# Side-chain swaps in a nanobody directed at Legionella FlgN

The target is FlgN, a flagellar protein from Legionella. The site considered here is mostly helical, comprising a stretch near the N-terminus, the loop preceding it, and a second helical stretch further along the chain. The binder is a 116-residue nanobody.

Target sequence: MAKNNTWYGLNLLPIYVEIVESQLEAAHAQLEKLQAAESQIEGIDPRTLMRLNKLYSSQKMDNWVFFDQCKQWRNSNPNTEQLRLIAYVEKNAAQLDLISRQILVLIESLQQKRRQEMADTGFDWLLKTFSGKSR

Starting nanobody: EVQLVESGGGLVQAGGSLRLFCAASGFTVEGNAIAWLRQAPGKRREWVALITVKGNIFYADSVKDRFTISRDNAKNTVSLQMNSLKPEDTAIYFCARLRGGRFDLWGQGTQVTVSS

Backbone model:
């Protein structure tokens, strides 16, 4: 449905301004939470990381849609104010793309650290179990 | 699986009221932008009302002050209260999710017919 045809006219432009702002704001907040979580790897739920990876992978894959929609609006005779809002959507969509990529990189790093921590903990547990006095 | 399902459509006389419901499954309406759109026979689909992630609400000029969109996070639904209905409001009404710059999930639609 979405591509062949569909365009949403200039009447949806103010809504897209709010949408891209909201998504960018949420992405910034998520990045901050993930950065804070780097110091407390044991507190990170692996299922949450998987869910976030799926979410931001999907966001990254779909981000081009903002630019294609803006291209169609530019071709539909917008006035000066509408041109300014179109540029604003494009700018925020570009930022959203960058932040989404940063989040995905950080998720991968946290997943690797958690796998390494689990392996180290298992090894320490094994050593404690078998290293008693002198076995 | 993610899904939107509309209900509450029907036949109503001009000046009457009707309430539509949109039930989400596989995701929550909280944290998502959900819109109502409509398509009258022979016309292009047009958006009608939207509630954003942050809870901000937008209406098309043609329905402002007559229609009210609301979100019920506990029931995972979005509803559209339609008052002072006119024959030109006759259409198939759809709920849809707006994400990533497009309406990426649609319900099947519910018919609203306003007779004079």
């Amino acid at each position: 449905m979405a591509k062949n045809n569909t365009w949403y006219g200039l009447n949806l432009l103010p809504i897209y301004v709010e949408i891209v702002e909201s998504q960018l704001e949420a992405a910034h907040a998520q990045l901050e939470k993930l950065q804070a979580a780097e110091s407390q790897i044991e507190g990170i739920d692996p299922r949450t990381l998987m869910r976030l990876n799926k979410l931001y992978s999907s966001q990254k894959m779909d981000n081009w849609v903002f630019f294609d929609q803006c291209k169609q609006w530019r071709n539909s005779n917008p006035n000066t104010e509408q041109l300014r809002l179109i540029a604003y959507v494009e700018k925020n969509a570009a930022q959203l793309d960058l932040i989404s990529r940063q989040i995905l990189v950080l998720i991968e790093s946290l997943q690797q650290k958690r796998r390494q921590e689990m392996a180290d903990t298992g090894f320490d547990w094994l050593l404690k179990t078998f290293s008693g006095k002198s076995r | 699986e993610v899904q939107l399902v509309e209900s509450g459509g029907g036949l109503v006389q001009a000046g009457g009221s009707l309430r539509l419901f949109c039930a989400a499954s596989g995701f929550t309406v909280e944290g998502n932008a959900i819109a109502w759109l409509r398509q009258a026979p022979g016309k292009r689909r047009e958006w009608v009302a939207l509630i954003t992630v942050k809870g901000n609400i937008f209406y098309a000029d043609s329905v402002k002050d007559r229609f009210t969109i609301s979100r019920d996070n506990a029931k995972n639904t979005v509803s559209l209260q339609m008052n002072s209905l006119k024959p030109e409001d006759t259409a198939i009404y759809f709920c849809a999710r707006l994400r990533g710059g497009r309406f990426d999930l649609w319900g099947q639609g519910t018919q609203v017919t306003v007779s004079s």

All structures and binding changes described here are computed, not measured. Residues are numbered sequentially along each chain, without an antibody numbering scheme. Each round modifies the parent sequence, meaning the best design up to that point.

## Round 1: Thr52→Ser/Arg102→Leu

Thr52→Ser/Arg102→Leu yields a binder predicted to grip the target about as firmly as the parent sequence. The starting nanobody cannot be placed reliably on FlgN. In the variant, Ser52 in CDR2 hydrogen-bonds to target Glu18, and Leu102 in CDR3 rests against target Asp62 and Val65. These contacts bring no evident advantage, and neither swap is kept.

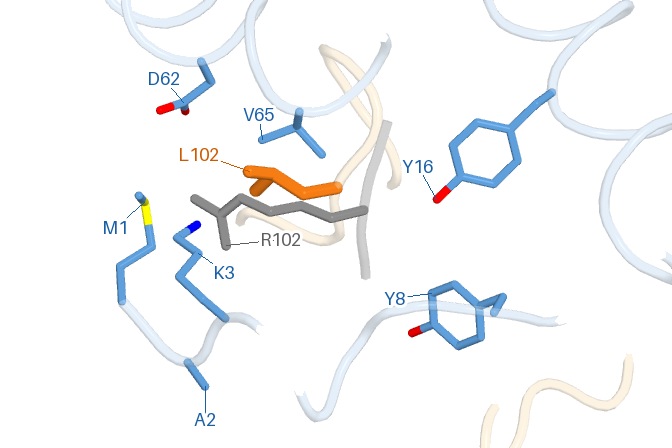
Arg102→Leu, with the old side chain in gray, the new one in orange, and target residues including Tyr8, Tyr16, Asp62 and Val65 in blue. Throughout, dashed lines are the polar contacts of just the one model drawn; the text goes by what most predictions agree on, which may be fewer bonds.

## Round 2: Gly101→Pro

Against the parent sequence, Gly101→Pro wins on predicted binding. The nanobody now has a defined placement, in which Pro101 of CDR3 makes a backbone hydrogen bond to target Tyr16 and nestles against Tyr16, Asp62, Val65 and Phe66. Proline plausibly stiffens the loop while offering a compact ring to this largely nonpolar patch. The swap is carried forward.

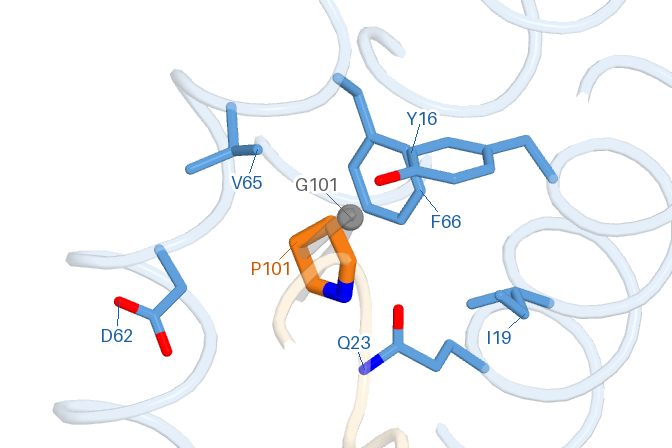
Gly101→Pro with target Tyr16, Asp62, Val65 and Phe66.

## Round 3: Pro101→Phe

For the Pro101→Phe variant, the predicted affinity declines sharply. Proline's contacts around target Tyr16 and Phe66 give way to a complex with no dependable arrangement. Hydrophobicity alone thus seems insufficient: phenylalanine is much larger and lacks proline's backbone constraint. Pro101 stays.

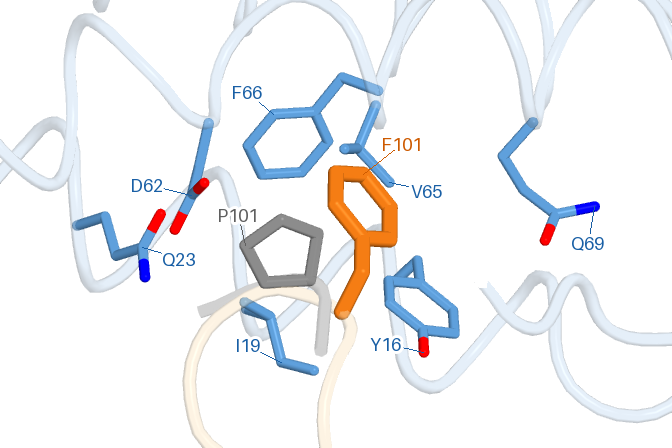
Pro101→Phe with target Tyr16, Val65, Phe66 and Gln69.

## Round 4: Leu98→Ser

Of the parent sequence and the Leu98→Ser variant, the better predicted binder is the parent, by a wide margin. Leu98 in CDR3 lies against target Ile19, whereas the serine variant has no well-defined binding mode. A short polar side chain probably cannot cover that aliphatic surface, and leucine is retained.

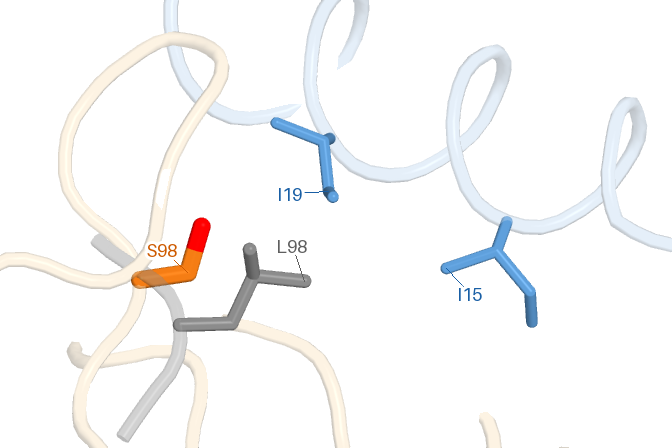
Leu98→Ser with target Ile15 and Ile19.

## Round 5: Pro101→Gly/Arg102→Glu

For the Pro101→Gly/Arg102→Glu variant, binding is expected to deteriorate severely. In the parent, Arg102 touches target Val65 and forms a salt bridge with Asp62; the variant cannot be positioned with confidence. Glutamate could repel Asp62, and glycine removes the proline ring, but the two effects are not separated here. Both swaps are discarded.

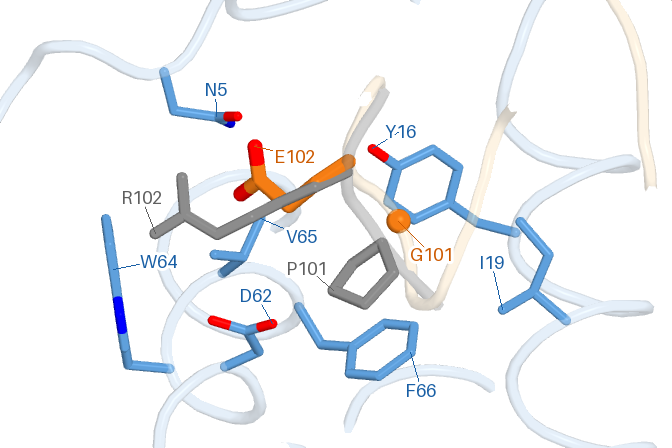
Pro101→Gly/Arg102→Glu laid onto the parent's pose, with target Tyr16, Asp62, Val65 and Phe66.

## Round 6: Gly100→Trp/Arg102→Phe

Gly100→Trp/Arg102→Phe yields a binder modelled to hold the target far less firmly than the parent sequence. Gly100 only grazes target Ile19 and Gln23, while Arg102 pairs with target Asp62. With aromatics at both positions, no reliable interface emerges. Crowding or a change in loop shape could be responsible, and the parent stands.

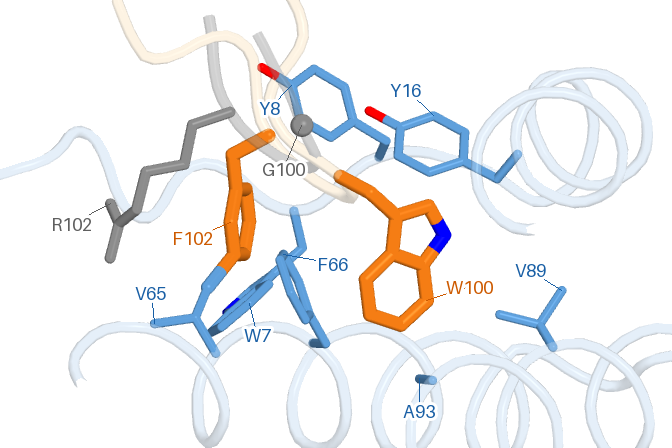
Gly100→Trp/Arg102→Phe with target Trp7, Tyr8, Tyr16, Val65 and Phe66.

## Round 7: Phe58→Tyr/Arg102→Ile

Set against the parent sequence, Phe58→Tyr/Arg102→Ile is predicted to win on binding. Tyr58 in CDR2 preserves phenylalanine's contact with target Ile15, extends to Pro14 and gains a hydrogen bond to Glu18, a natural partner for a hydroxyl. Ile102 still meets target Asp62 and Val65, so the lost salt bridge appears dispensable in this setting. Either swap may account for the gain, and both are adopted.

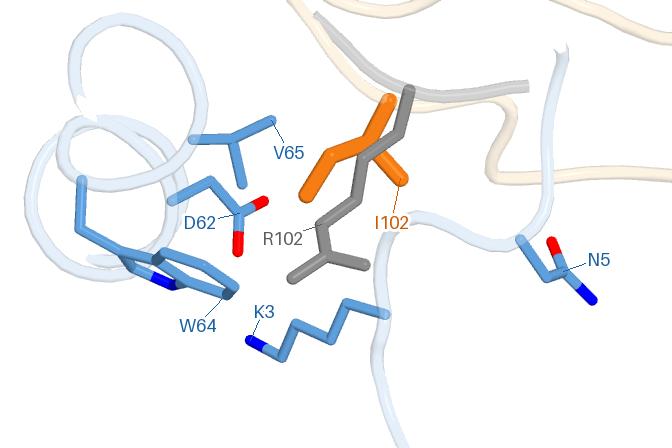
Arg102→Ile with target Asp62, Trp64 and Val65.

## Round 8: Tyr58→Phe/Ile102→Pro

With Tyr58→Phe/Ile102→Pro, the computed affinity falls steeply. Phenylalanine lacks the hydroxyl for target Glu18, proline replaces the side chain lying on target Asp62 and Val65, and the placement becomes uncertain. Since an earlier parent docks with Phe58, a second consecutive proline distorting CDR3 is a reasonable suspicion, though it is not tested alone. Neither swap is kept.

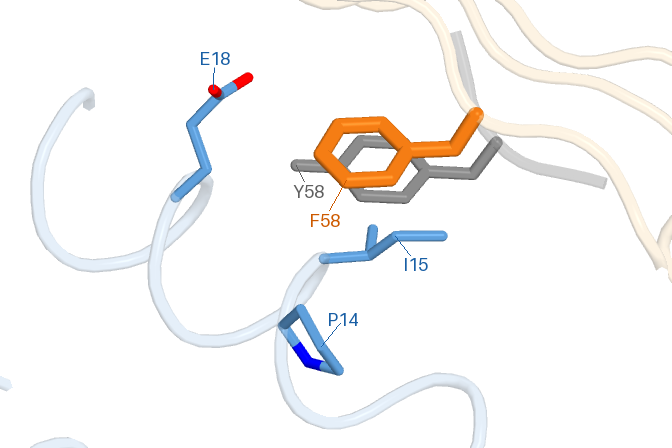
Tyr58→Phe with target Pro14, Ile15 and Glu18.

## Round 9: Lys54→Asn/Pro101→Met

Between the parent sequence and the Lys54→Asn/Pro101→Met variant, the parent is predicted to be much the better binder. Binder Lys54 in CDR2 merely brushes target Glu18, Ser22 and Glu25, whereas Pro101 is seated on target Tyr16, Val65 and Phe66. The variant finds no convincing orientation. Trading proline for flexible methionine seems the likelier cause, although Asn54 may contribute, and both swaps are dropped.

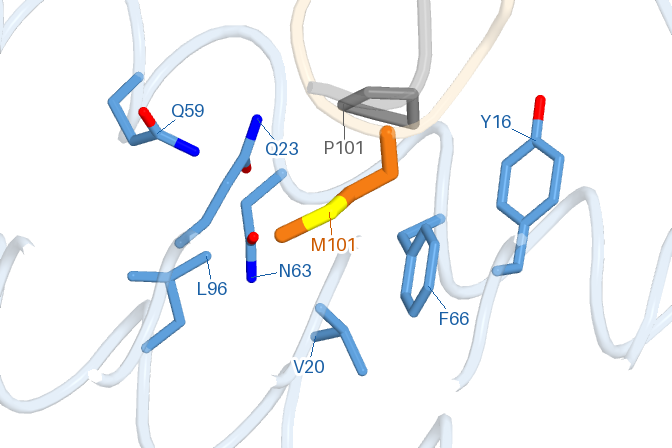
Pro101→Met with target Tyr16, Val20, Gln23, Asn63 and Phe66.

## Round 10: Gly100→Tyr

For the Gly100→Tyr variant, modelled binding deteriorates greatly. Glycine's marginal contact with target Ile19 and Gln23 does little to explain this, and the variant's geometry is too uncertain to interpret. Glycine may matter for the space it leaves or the backbone angles it permits next to Pro101. It remains in place.

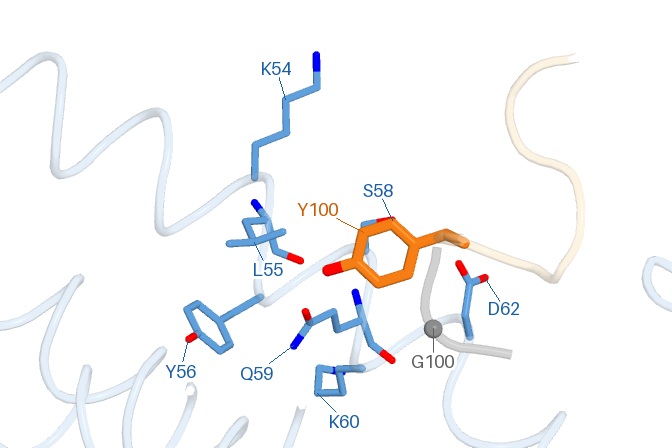
Gly100→Tyr laid onto the parent's pose, with target Leu55, Ser58, Gln59 and Asp62.

## Round 11: Leu98→Met

Leu98→Met gives a binder expected to grip the target more firmly than the parent sequence. Where leucine reaches only target Ile19, methionine engages Ile15 and Tyr16 as well. Its longer, unbranched chain probably adapts better to the helix surface, which agrees with the need for nonpolar coverage suggested by Ser98. Met98 joins the parent sequence.

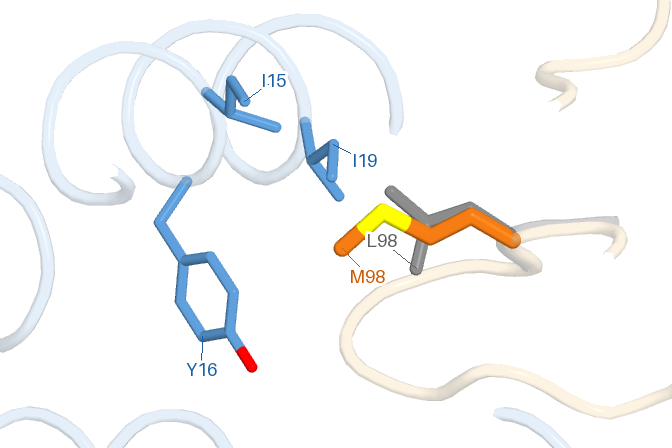
Leu98→Met with target Ile15, Tyr16 and Ile19.

## Round 12: Pro101→Gly

Against the parent sequence, Pro101→Gly loses heavily on predicted binding. Without the ring that sits on target Tyr16, Val65 and Phe66, the nanobody again lacks a trustworthy placement. Glycine could in principle make the same backbone hydrogen bond, so proline's value probably lies in rigidity and packing. The gains made elsewhere do not compensate, and Pro101 is retained.

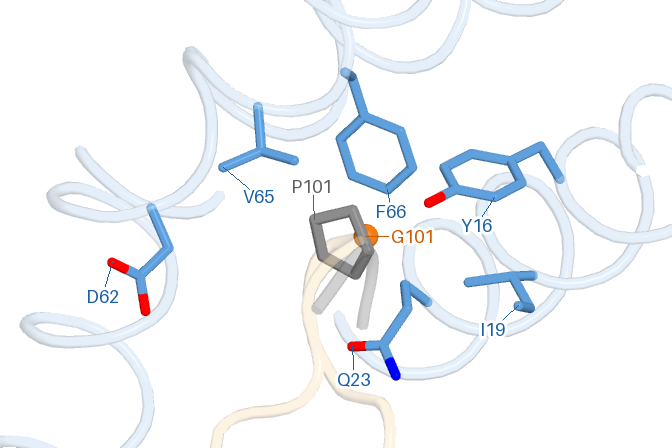
Pro101→Gly with target Tyr16, Asp62, Val65 and Phe66.

## Round 13: Tyr58→Trp/Gly100→Ser

For the Tyr58→Trp/Gly100→Ser variant, the predicted affinity drops far below the parent's. No clear binding mode remains. Tryptophan may not reproduce tyrosine's fit on target Pro14 and Ile15 or its bond to Glu18, while serine may restrict the loop where glycine skims target Ile19 and Gln23. The loss cannot be assigned to either swap, and both are set aside.

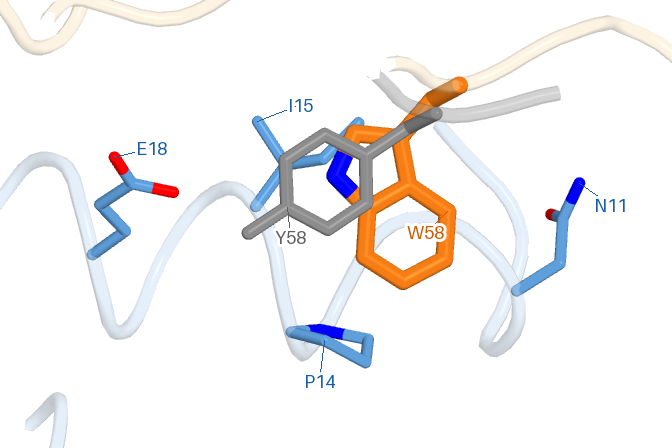
Tyr58→Trp with target Asn11, Pro14, Ile15 and Glu18.

## Round 14: Tyr58→Thr

Of the parent sequence and the Tyr58→Thr variant, the stronger computed binder is by far the parent. The variant does not dock reliably. Threonine keeps a hydroxyl, but is presumably too short to reach target Glu18 while covering Pro14 and Ile15 as the aromatic ring does. Tyr58 stays.

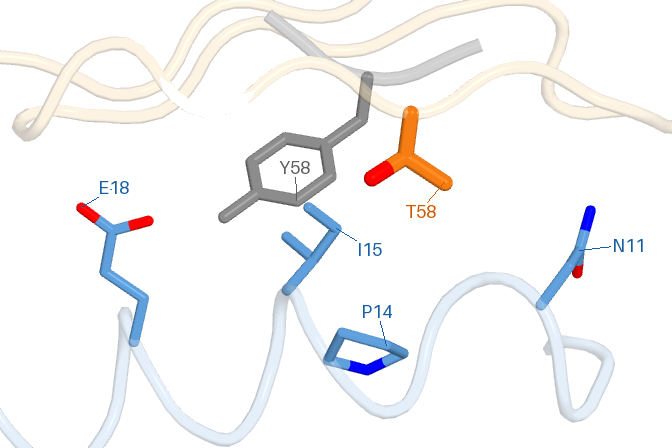
Tyr58→Thr with target Asn11, Pro14, Ile15 and Glu18.

## Round 15: Ala33→Asn/Thr52→Ser

For the Ala33→Asn/Thr52→Ser variant, binding is predicted to improve. Ala33 in CDR1 has no consistent contact, whereas Asn33 reaches target Ile19. Ser52 keeps threonine's hydrogen bond to target Glu18 while giving up its packing there. Elsewhere, framework Arg44 gains a hydrogen bond to the backbone of target Trp7, which suggests a small resettling of the nanobody. The individual contributions are unresolved, and both swaps are carried forward.

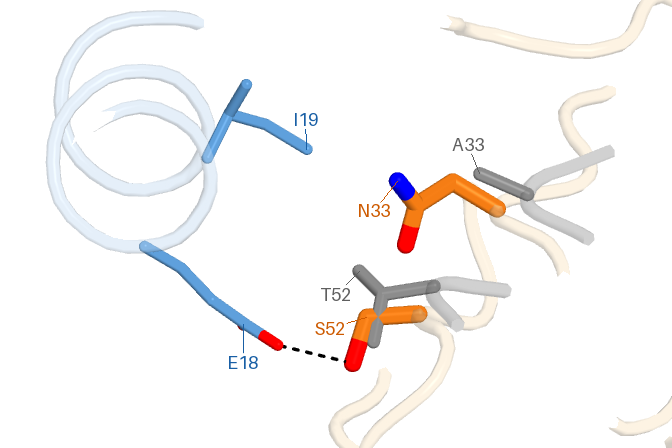
Ala33→Asn/Thr52→Ser with target Glu18 and Ile19.

## Round 16: Gly100→Tyr

Made in the updated parent sequence, Gly100→Tyr yields a binder predicted to grip the target less firmly. Unlike glycine, which scarcely meets FlgN, Tyr100 lies against target Val20, Gln23, Gln59, Phe66, Ala93 and Leu96 and hydrogen-bonds to Asn63. Binder Pro101 gains contact with target Asp62 but loses its packing on Tyr16, and binder Met98 loses target Ile15. Accommodating tyrosine appears to pull CDR3 away from more valuable contacts, and the swap is not kept.

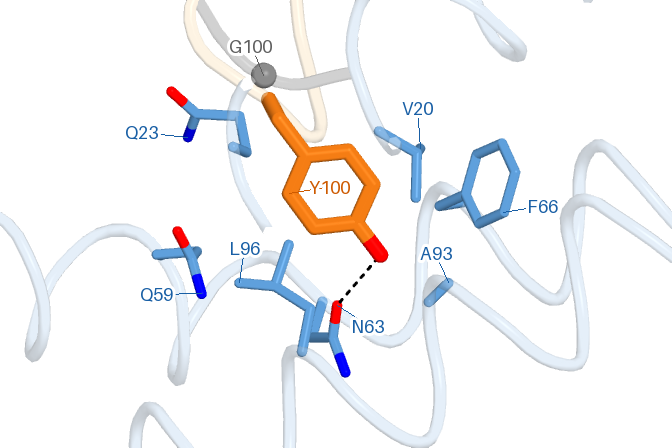
Gly100→Tyr with target Val20, Gln23, Gln59, Asn63, Phe66, Ala93 and Leu96.

## The resulting design and the preferences of FlgN

The best design overall is that of round 15, which carries Ala33→Asn/Thr52→Ser/Phe58→Tyr/Leu98→Met/Gly101→Pro/Arg102→Ile. It is predicted to bind far better than the starting nanobody, and its interface is modelled with confidence.

Final sequence: EVQLVESGGGLVQAGGSLRLFCAASGFTVEGNNIAWLRQAPGKRREWVALISVKGNIYYADSVKDRFTISRDNAKNTVSLQMNSLKPEDTAIYFCARMRGPIFDLWGQGTQVTVSS

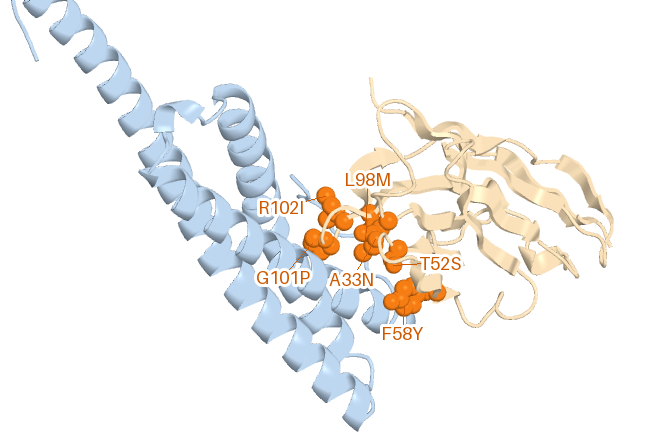
The whole final complex, with the target in pale blue, the binder in pale orange, and side chains that differ from the start as orange spheres.

In CDR3, the predictions favor close nonpolar packing from a loop of well-defined shape. Position 101 is best served by proline, which covers target Tyr16, Val65 and Phe66 and bonds to Tyr16 through its backbone. Position 98 prefers a long, flexible hydrophobe, with methionine spanning target Ile15, Tyr16 and Ile19. Glycine is favored at 100, and position 102 can do without a charge, its isoleucine resting on target Val65.

In CDR2, the favored arrangement surrounds target Glu18 with hydrogen-bond donors: Ser52, Asn56 and Tyr58, whose ring also covers target Pro14 and Ile15. Asn33 of CDR1 adds contact with target Ile19. Positions that are never varied complete the interface, with binder Trp47 on target Asn11, Leu12 and Ile15, binder Leu50 on Ile15, binder Leu37 and Phe103 on Tyr8, and binder Arg44 on Trp7.

The predictions argue against replacing Pro101, placing short polar residues at binder positions 58 or 98, and installing tyrosine at 100, even when it adds contacts. Tryptophan at 58, tryptophan or serine at 100, asparagine at 54, and glutamate, phenylalanine or proline at 102 also warrant caution, although each appears only alongside another swap.